Mutating a nanobody against KhpB

The target is the RNA-binding protein KhpB from Lactobacillales.

Target sequence, possibly a single domain: MKVTDTSVEKAIQKGLRQLGLTKEEVVVEVLSEGKKGLFGFGQKDAIVALTPVVKEEVVEEVSTPVVEETVEEVVAAKDESFEEEFEDEEDVEGSENEETTVDRLEEAAHVTKAYLEGIAKTYGAEATVAVEVRRDRMTFVFDTDKQGLLIGKHGKILNALQVLAQVSVHRFVKGRISVQVDVGDYRARRSETLQQIAERTARKVLKTKQPVYLEPLPAYERKQIHAALSKNKRISTHSEGKEPHRYLVVEIAE

Starting nanobody, numbered sequentially along the chain: QVQLVESGGGSVQAGGSLRLSCVASGDISSIKILGWFRQAPGKEREGVAALSSSGVITYYADSVKGRFTVSLDNAKNTVYLQMNSLKPEDTALYYCAASTRRLFFRRFVRNVNYWGQGTQVTVSA

In silico complex, binder last:
């Protein structure tokens, strides 16, 4: 996460407070001590990057709840706003506000892009980040030949990167904006894969009349399969086991 | 005053690739958005892709996402459009365009200050 403040020390403390982490739980990189930076404009505030240290003991709990909310919100926003936000609402007064809004979004994009690229380099997955900006959505897409390092098991790393990008962007932008992070088209491919798993599993259960036990999956993926299967009234699902080994059981509805 | 000169158009079979170039000259420091538009026969001119003059923010029409890539070479004052997996529907006259205002892509269409002459792209089935 990139944080700005009048000094390096203040930026670090602000970042730790925002992440809810301690100094030992992050890696700090000073990007600017308040000199003219890559921006070339505006203030000479200090800029630091805080990168959470990935440790086995806490990573999953921090990521899981936010990831589920974020994924579901992103899908809904994508379905609803994808085509309709291209409407030509042209208010003359809106054009001046639009220029100010675009300027702030460009600043957020610049800082967040550099932050995400720095994290990717640290993970050994050197990448460039393409940024697409709309009025209500900012999307960061990694381009790398080492996609797996940034995706992680079941997209866990990618979802953590999305949370970090959200925090970074919201430092510059008031109001509602959806912040999405992807690697290539991974999120679309994964969603389609889970849909196919749900369909194949339903057919197998209906044909064999025996329960099917899926591989352990994170809660947000189990929720997606459950939602897909809820369309079939002859199928019932429930989860068993404890995280991270919790799995979905698919069976004939009683 | 800004001059925009396109190159790289041509004919290609479906599934092929082309790379368009647009060299900007003159008072280029005033430019805030650069991009590509296209006009197919009998259709309205439409935006294809654009980027902020810093190169940080990019925009793509839904019809070209994943297939086209816009990029900027500041050292050569050149904007590129890499077009992959071309389809017959991509056949059009492609224009380089620039605006001196910071705008969302949808308003860029109505606020173009400079146009190139266009370069023809033809994709055969």
């Amino acid at each position: 996460m990139k944080v700005t403040d009048t000094s390096v020390e203040k930026a670090i403390q602000k970042g730790l407070r925002q992440l809810g982490l301690t100094k030992e739980e992050v890696v700090v990189e000073v990007l600017s001590e308040g000199k003219k930076g890559l921006f070339g404009f505006g203030q000479k505030d200090a800029i630091v990057a805080l990168t959470p240290v990935v440790k086995e003991e806490v990573v999953e709990e921090v990521s899981t709840p936010v990831v589920e909310e974020t994924v579901e919100e992103v899908v809904a926003a994508k379905d609803e706003s994808f085509e309709e936000e291209f409407e030509d609402e042209e208010d003359v007064e809106g054009s001046e506000n639009e220029e100010t809004t675009v300027d702030r979004l460009e600043e957020a994009a610049h800082v967040t892009k550099a932050y995400l690229e720095g994290i990717a380099k640290t993970y050994g997955a050197e990448a460039t980040v393409a940024v697409e900006v709309r009025r209500d959505r900012m999307t960061f897409v990694f381009d790398t030949d080492k996609q797996g390092l940034l995706i992680g098991k079941h997209g866990k790393i990618l979802n953590a990167l999305q949370v970090l990008a959200q925090v970074s962007v919201h430092r510059f932008v008031k109001g509602r904006i959806s912040v999405q992070v992807d690697v290539g088209d991974y999120r679309a491919r994964r969603s389609e894969t889970l849909q196919q798993i749900a369909e194949r599993t339903a057919r197998k259960v209906l044909k064999t009349k025996q329960p099917v036990y899926l591989e352990p999956l994170p809660a947000y993926e189990r929720k997606q399969i459950h939602a897909a299967l809820s369309k079939n009234k002859r199928i019932s699902t429930h989860s068993e086991g404890k995280e991270p080994h919790r799995y979905l059981v698919v069976e004939i509805a009683e | 005053q800004v001059q925009l000169v396109e190159s790289g158009g041509g004919s290609v079979q479906a599934g092929g690739s082309l790379r368009l170039s647009c060299v900007a000259s003159g008072d280029i420091s005033s430019i805030k958005i650069l991009g590509w538009f296209r006009q197919a026969p009998g259709k309205e001119r439409e935006g294809v892709a654009a980027l902020s003059s810093s190169g940080v923010i990019t925009y793509y029409a839904d019809s070209v996402k994943g297939r086209f890539t816009v990029s900027l070479d500041n050292a050569k004052n050149t904007v590129y459009l890499q077009m992959n997996s071309l389809k017959p529907e991509d056949t059009a006259l492609y224009y380089c365009a620039a605006s001196t205002r910071r705008l969302f892509f949808r308003r860029f269409v109505r606020n173009v200050n400079y146009w190139g002459q266009g370069t023809q792209v033809t994709v055969s089935a």

All structures here are computed, and every verdict on binding comes from a prediction rather than a measurement.

1. Lysine in place of the nanobody's Arg102, with glycine in place of Leu103: probable impairment of binding, and a large one. In the starting design, our first template, Arg102 of CDR3 forms salt bridges with target Asp103 and Glu106, while Leu103 only grazes the target. The variant has no reliable pose. Lysine keeps the charge but may span two carboxylates less well than arginine, though either mutation could be responsible.

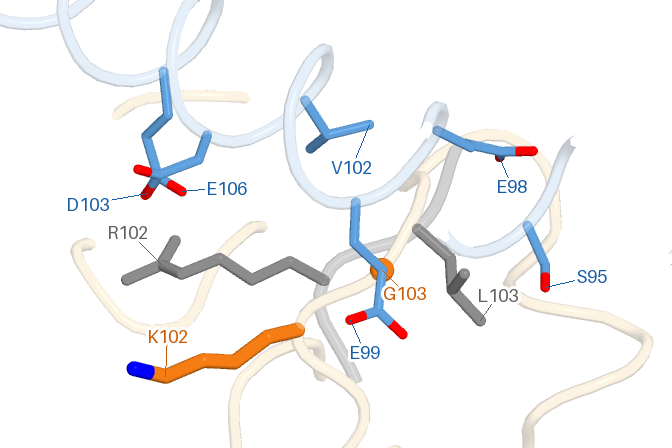
Lysine for Arg102 and glycine for Leu103 near target Asp103 and Glu106, with old side chains gray, new ones orange and target residues blue. In every panel, a dashed line is a polar contact in that particular model; the text counts only contacts that most of the models share.

2. With methionine in place of Val56 and glycine in place of Leu103, predicted engagement of the target wanes. Val56, in CDR2, rests against Ala109 and His110 on a target helix. The variant cannot be placed with confidence, so its contacts offer no explanation, and the template stays.

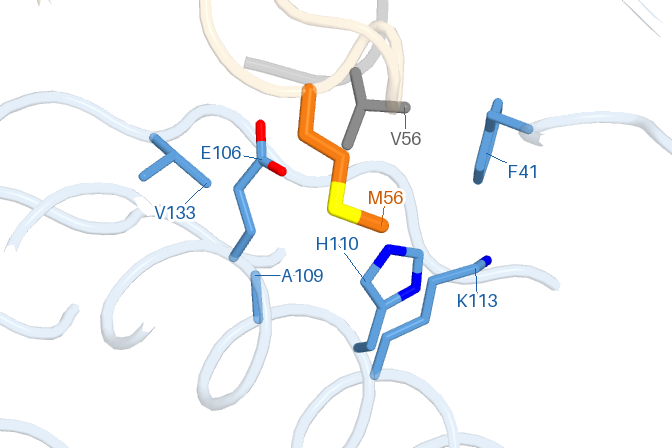
Methionine for Val56 near target Ala109 and His110.

3. Glutamine in place of Ile33, with arginine in place of Thr58, is a predicted gain for binding. Thr58 in CDR2 hydrogen-bonds to the backbone of target Val131; Arg58 instead pairs with target Glu106 and lies against Val133. The nanobody shifts, its Ser54 gaining a hydrogen bond to target His110 and its Val56 trading target Ala109 for Glu106 and Val133. Position 33, in CDR1, makes no steady contact either way, so the new salt bridge is the likelier cause, although it is not tested alone. Both mutations enter the template.

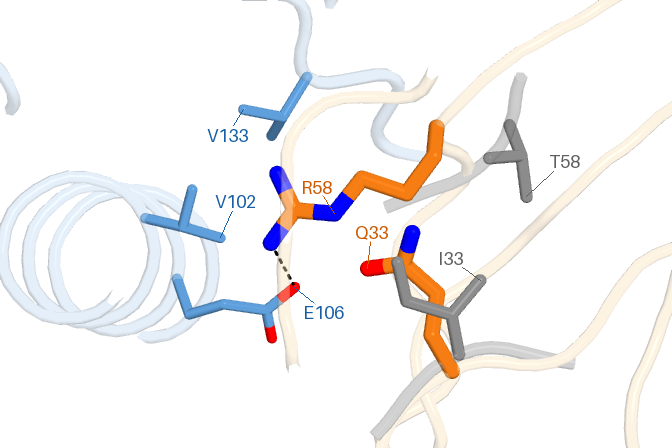
Arginine for Thr58 and glutamine for Ile33, with target Val102, Glu106 and Val133.

4. Glycine in place of Leu103 and leucine in place of Arg107: probable severe impairment. In this template Leu103 leans on target Glu98 and Glu99, while Arg107 lies along target Val92 and Ser95 and forms a salt bridge with Glu98. Leucine cannot supply that charge, which may be why no convincing pose emerges. Neither mutation is kept.

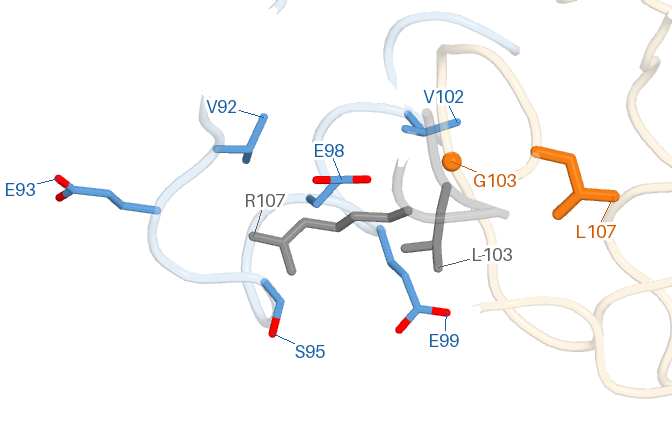
Leucine for Arg107 and glycine for Leu103 near target Ser95, Glu98 and Glu99.

5. With arginine in place of Ser54 and lysine in place of Phe104, modelled engagement falls sharply, so the template stands. Ser54 hydrogen-bonds to target Glu106 and His110. Phe104 nestles among target Glu98, Thr101, Val102, Leu105, Arg134 and Arg135. The variant's placement is uncertain, but arginine may crowd the serine's spot, and lysine would bring positive charge near two target arginines.

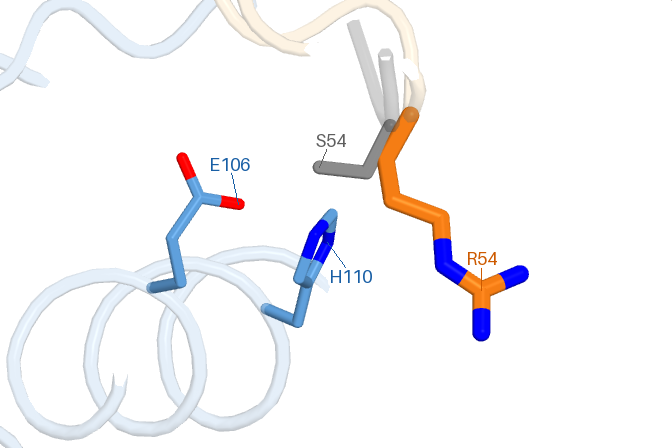
Arginine for Ser54 near target Glu106 and His110.

6. Histidine in place of Arg58, with glutamate in place of Arg102, is a heavy predicted loss for binding. The template's arginines pair with target Glu106 and Asp103, respectively. Histidine is mostly neutral and glutamate is negative, so this acidic helix plausibly loses attraction and gains repulsion. The variant finds no dependable pose and is dropped.

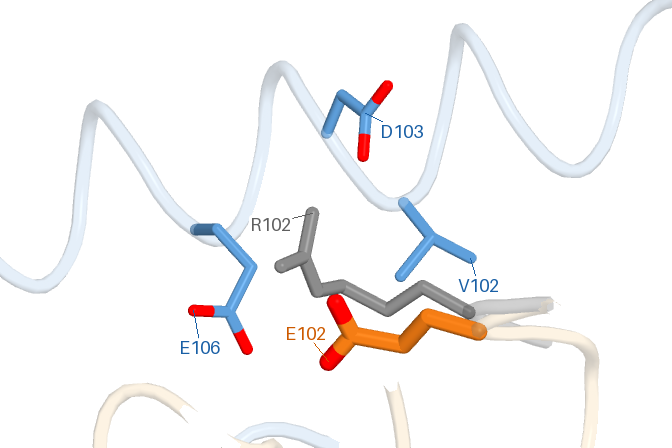
Glutamate for Arg102 near target Val102, Asp103 and Glu106.

7. Serine in place of Ile57 and tyrosine in place of Leu103: probable major impairment, leaving the template unchanged. Ile57 makes backbone hydrogen bonds with Val131 and Val133 of a target strand and contacts Glu132. Serine could keep those bonds, but favors strand geometry less, while tyrosine may be too bulky beside target Glu98 and Glu99. Without a trustworthy pose, both ideas remain guesses.

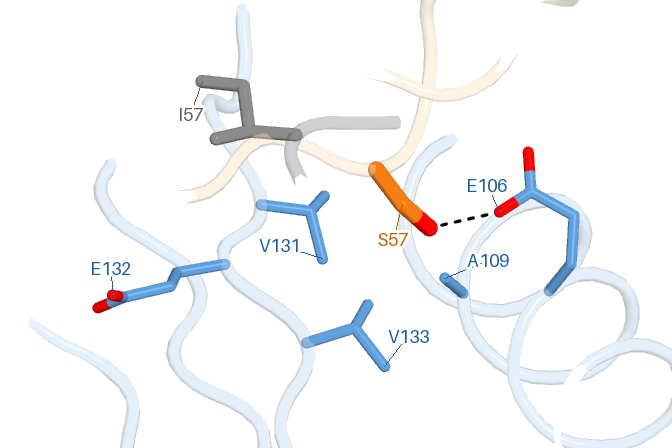
Serine for Ile57 near target Val131, Glu132 and Val133.

8. With phenylalanine in place of Leu103 and leucine in place of Arg106, expected engagement drops steeply. Arg106 only brushes target Glu89, Glu90 and Asp91, though its charge may attract them from a distance. A ring at position 103 may also fit poorly against target Glu98 and Glu99, as suspected for tyrosine. No clear pose results, and the pair is discarded.

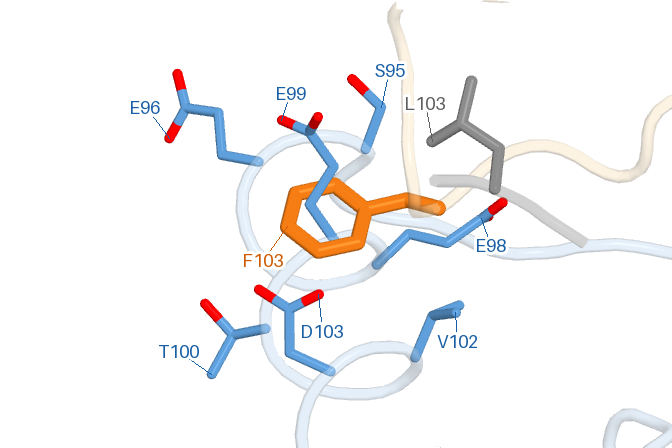
Phenylalanine for Leu103 near target Glu98, Glu99 and Val102.

9. Glutamine in place of Val56, with asparagine in place of Arg102, is a large computed loss for binding. Val56 sits against target Glu106, His110 and Val133, where a polar amide may pack less well. Asparagine, short and neutral, cannot reproduce Arg102's salt bridge to target Asp103. The pose is unresolved and the template holds.

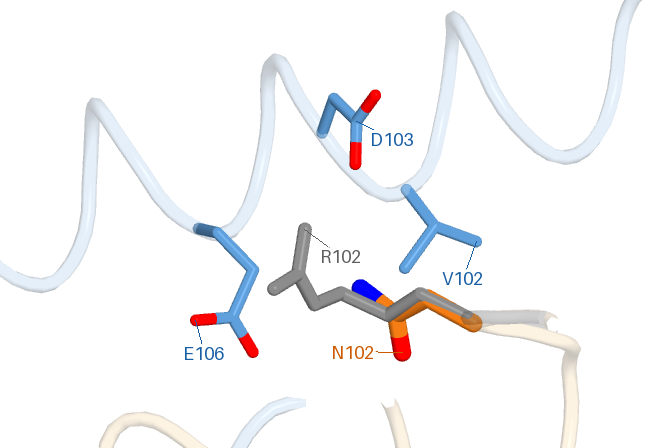
Asparagine for Arg102 near target Val102, Asp103 and Glu106.

10. Methionine in place of Val56 and glycine in place of Leu103, on the current template: probable improvement. The longer methionine keeps valine's contacts with target Glu106, His110 and Val133 and adds Ala109 and Val131, apparently filling space between helix and strand. Gly103 gives up leucine's packing and only skims the target. The pose shifts, and nanobody Arg102 takes over from Arg101 the salt bridge to target Glu99. The same pair fares worse in step 2, so its value depends on the mutations from step 3, perhaps because they reposition CDR2. This variant becomes the template.

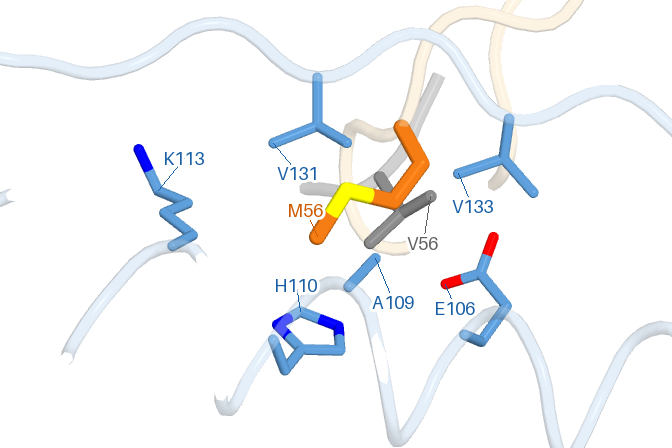
Methionine for Val56 near target Ala109, His110, Val131 and Val133.

11. With arginine in place of Ser52 and proline in place of Ser54, predicted engagement weakens greatly. Both serines hydrogen-bond to target Glu106, and Ser54 also reaches His110. Proline cannot donate a hydrogen bond, and arginine may be too long here despite its suitable charge. The variant lacks a credible pose and is set aside.

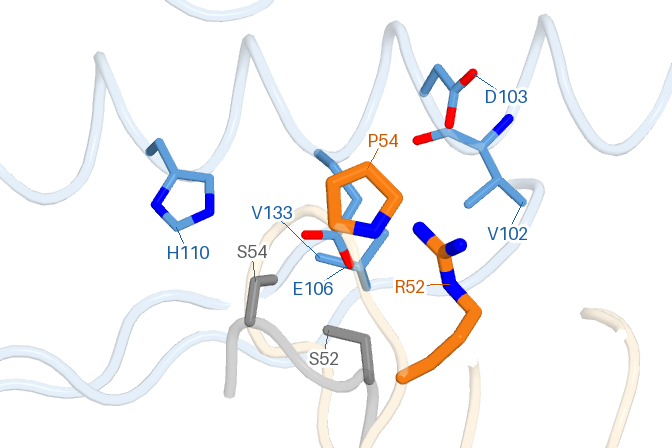
Arginine for Ser52 and proline for Ser54 near target Glu106 and His110.

12. Alanine in place of Ile57, with leucine in place of Phe104, is a major expected loss for binding. Both stay nonpolar but shrink, probably thinning the packing against target Glu132 and in the niche lined by target Leu105 and Arg134. No firm pose appears, suggesting that hydrophobicity alone is insufficient at one or both sites. The template is retained.

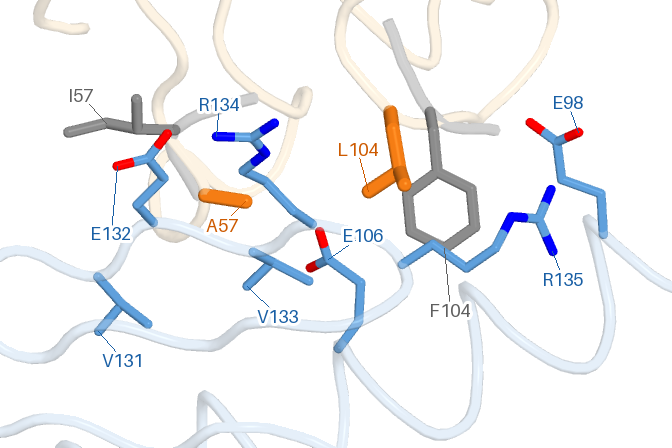
Leucine for Phe104 and alanine for Ile57, with target Glu98, Glu132 and Arg134.

13. Lysine in place of Arg58 and aspartate in place of Phe104: probable severe impairment, with no settled pose. Lysine could in principle preserve the salt bridge to target Glu106. Aspartate looks more suspect, since it removes the ring and puts negative charge near target Glu98, but the effects cannot be separated. Neither is carried forward.

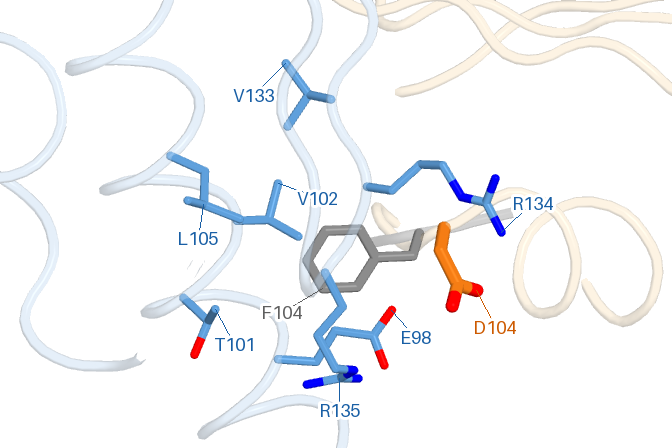
Aspartate for Phe104 near target Glu98, Leu105 and Arg134.

14. With methionine in place of Arg107 and leucine in place of Arg110, computed engagement declines sharply, and the template stays. Arg107 hydrogen-bonds to target Gly94 and Ser95 and forms salt bridges with Glu98 and Glu99. In the shifted pose, Met107 merely rests on Glu98. Nanobody position 110 loses only a glancing contact with target Asp91, so Arg107's polar network is probably the greater sacrifice.

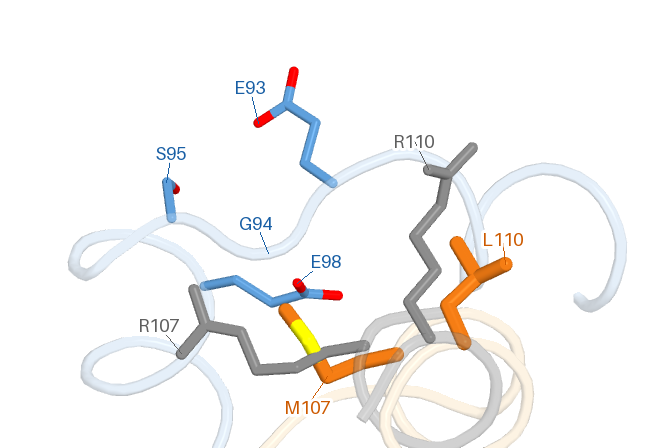
Methionine for Arg107 and leucine for Arg110, with target Gly94, Ser95 and Glu98.

15. Glutamate in place of Phe104, with leucine in place of Arg106, is a large predicted loss for binding. Arg106 has no stable contact in this template, which points toward position 104, where an acid again replaces the ring beside target Glu98, Val102 and Leu105. The variant cannot be reliably positioned and is not kept.

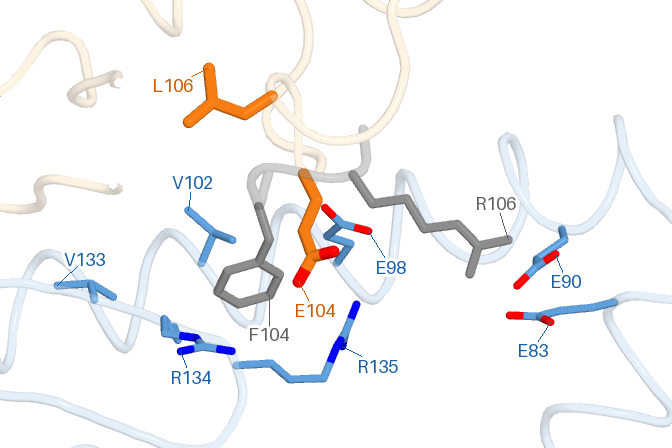
Glutamate for Phe104 and leucine for Arg106, with target Glu90, Glu98 and Arg134.

The best design is the template from step 10, carrying Gln33, Met56, Arg58 and Gly103. It is predicted to bind far better than the start, with moderate confidence in the modelled interface.

Final sequence: QVQLVESGGGSVQAGGSLRLSCVASGDISSIKQLGWFRQAPGKEREGVAALSSSGMIRYYADSVKGRFTVSLDNAKNTVYLQMNSLKPEDTALYYCAASTRRGFFRRFVRNVNYWGQGTQVTVSA

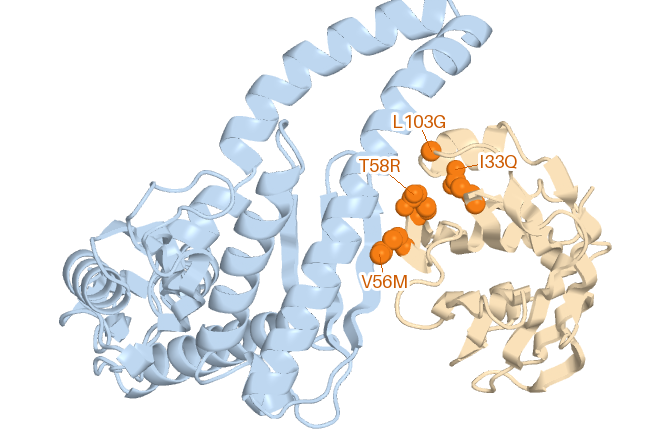
The final complex, with the target pale blue, the nanobody pale orange and side chains that differ from the start as orange spheres.

The predictions favor a binder that meets KhpB's acidic helical surface with arginines: Arg58 for target Glu106, Arg102 for Glu99 and Asp103, and Arg107 for Glu98 and Glu99. In CDR2 they favor small hydrogen-bond donors at 52 and 54, isoleucine at 57 along the target strand, and a long nonpolar methionine at 56, whose benefit appears together with Gly103 once Gln33 and Arg58 are present. In CDR3 they favor phenylalanine at 104, between the target helix and Arg134 and Arg135.

Because the mutations come in pairs, blame for any single one is tentative. Still, the predictions argue against replacing those three arginines, even with lysine, putting a charged or smaller residue at 104, adding a ring at 103, shrinking Ile57, or giving up the serines at 52 and 54.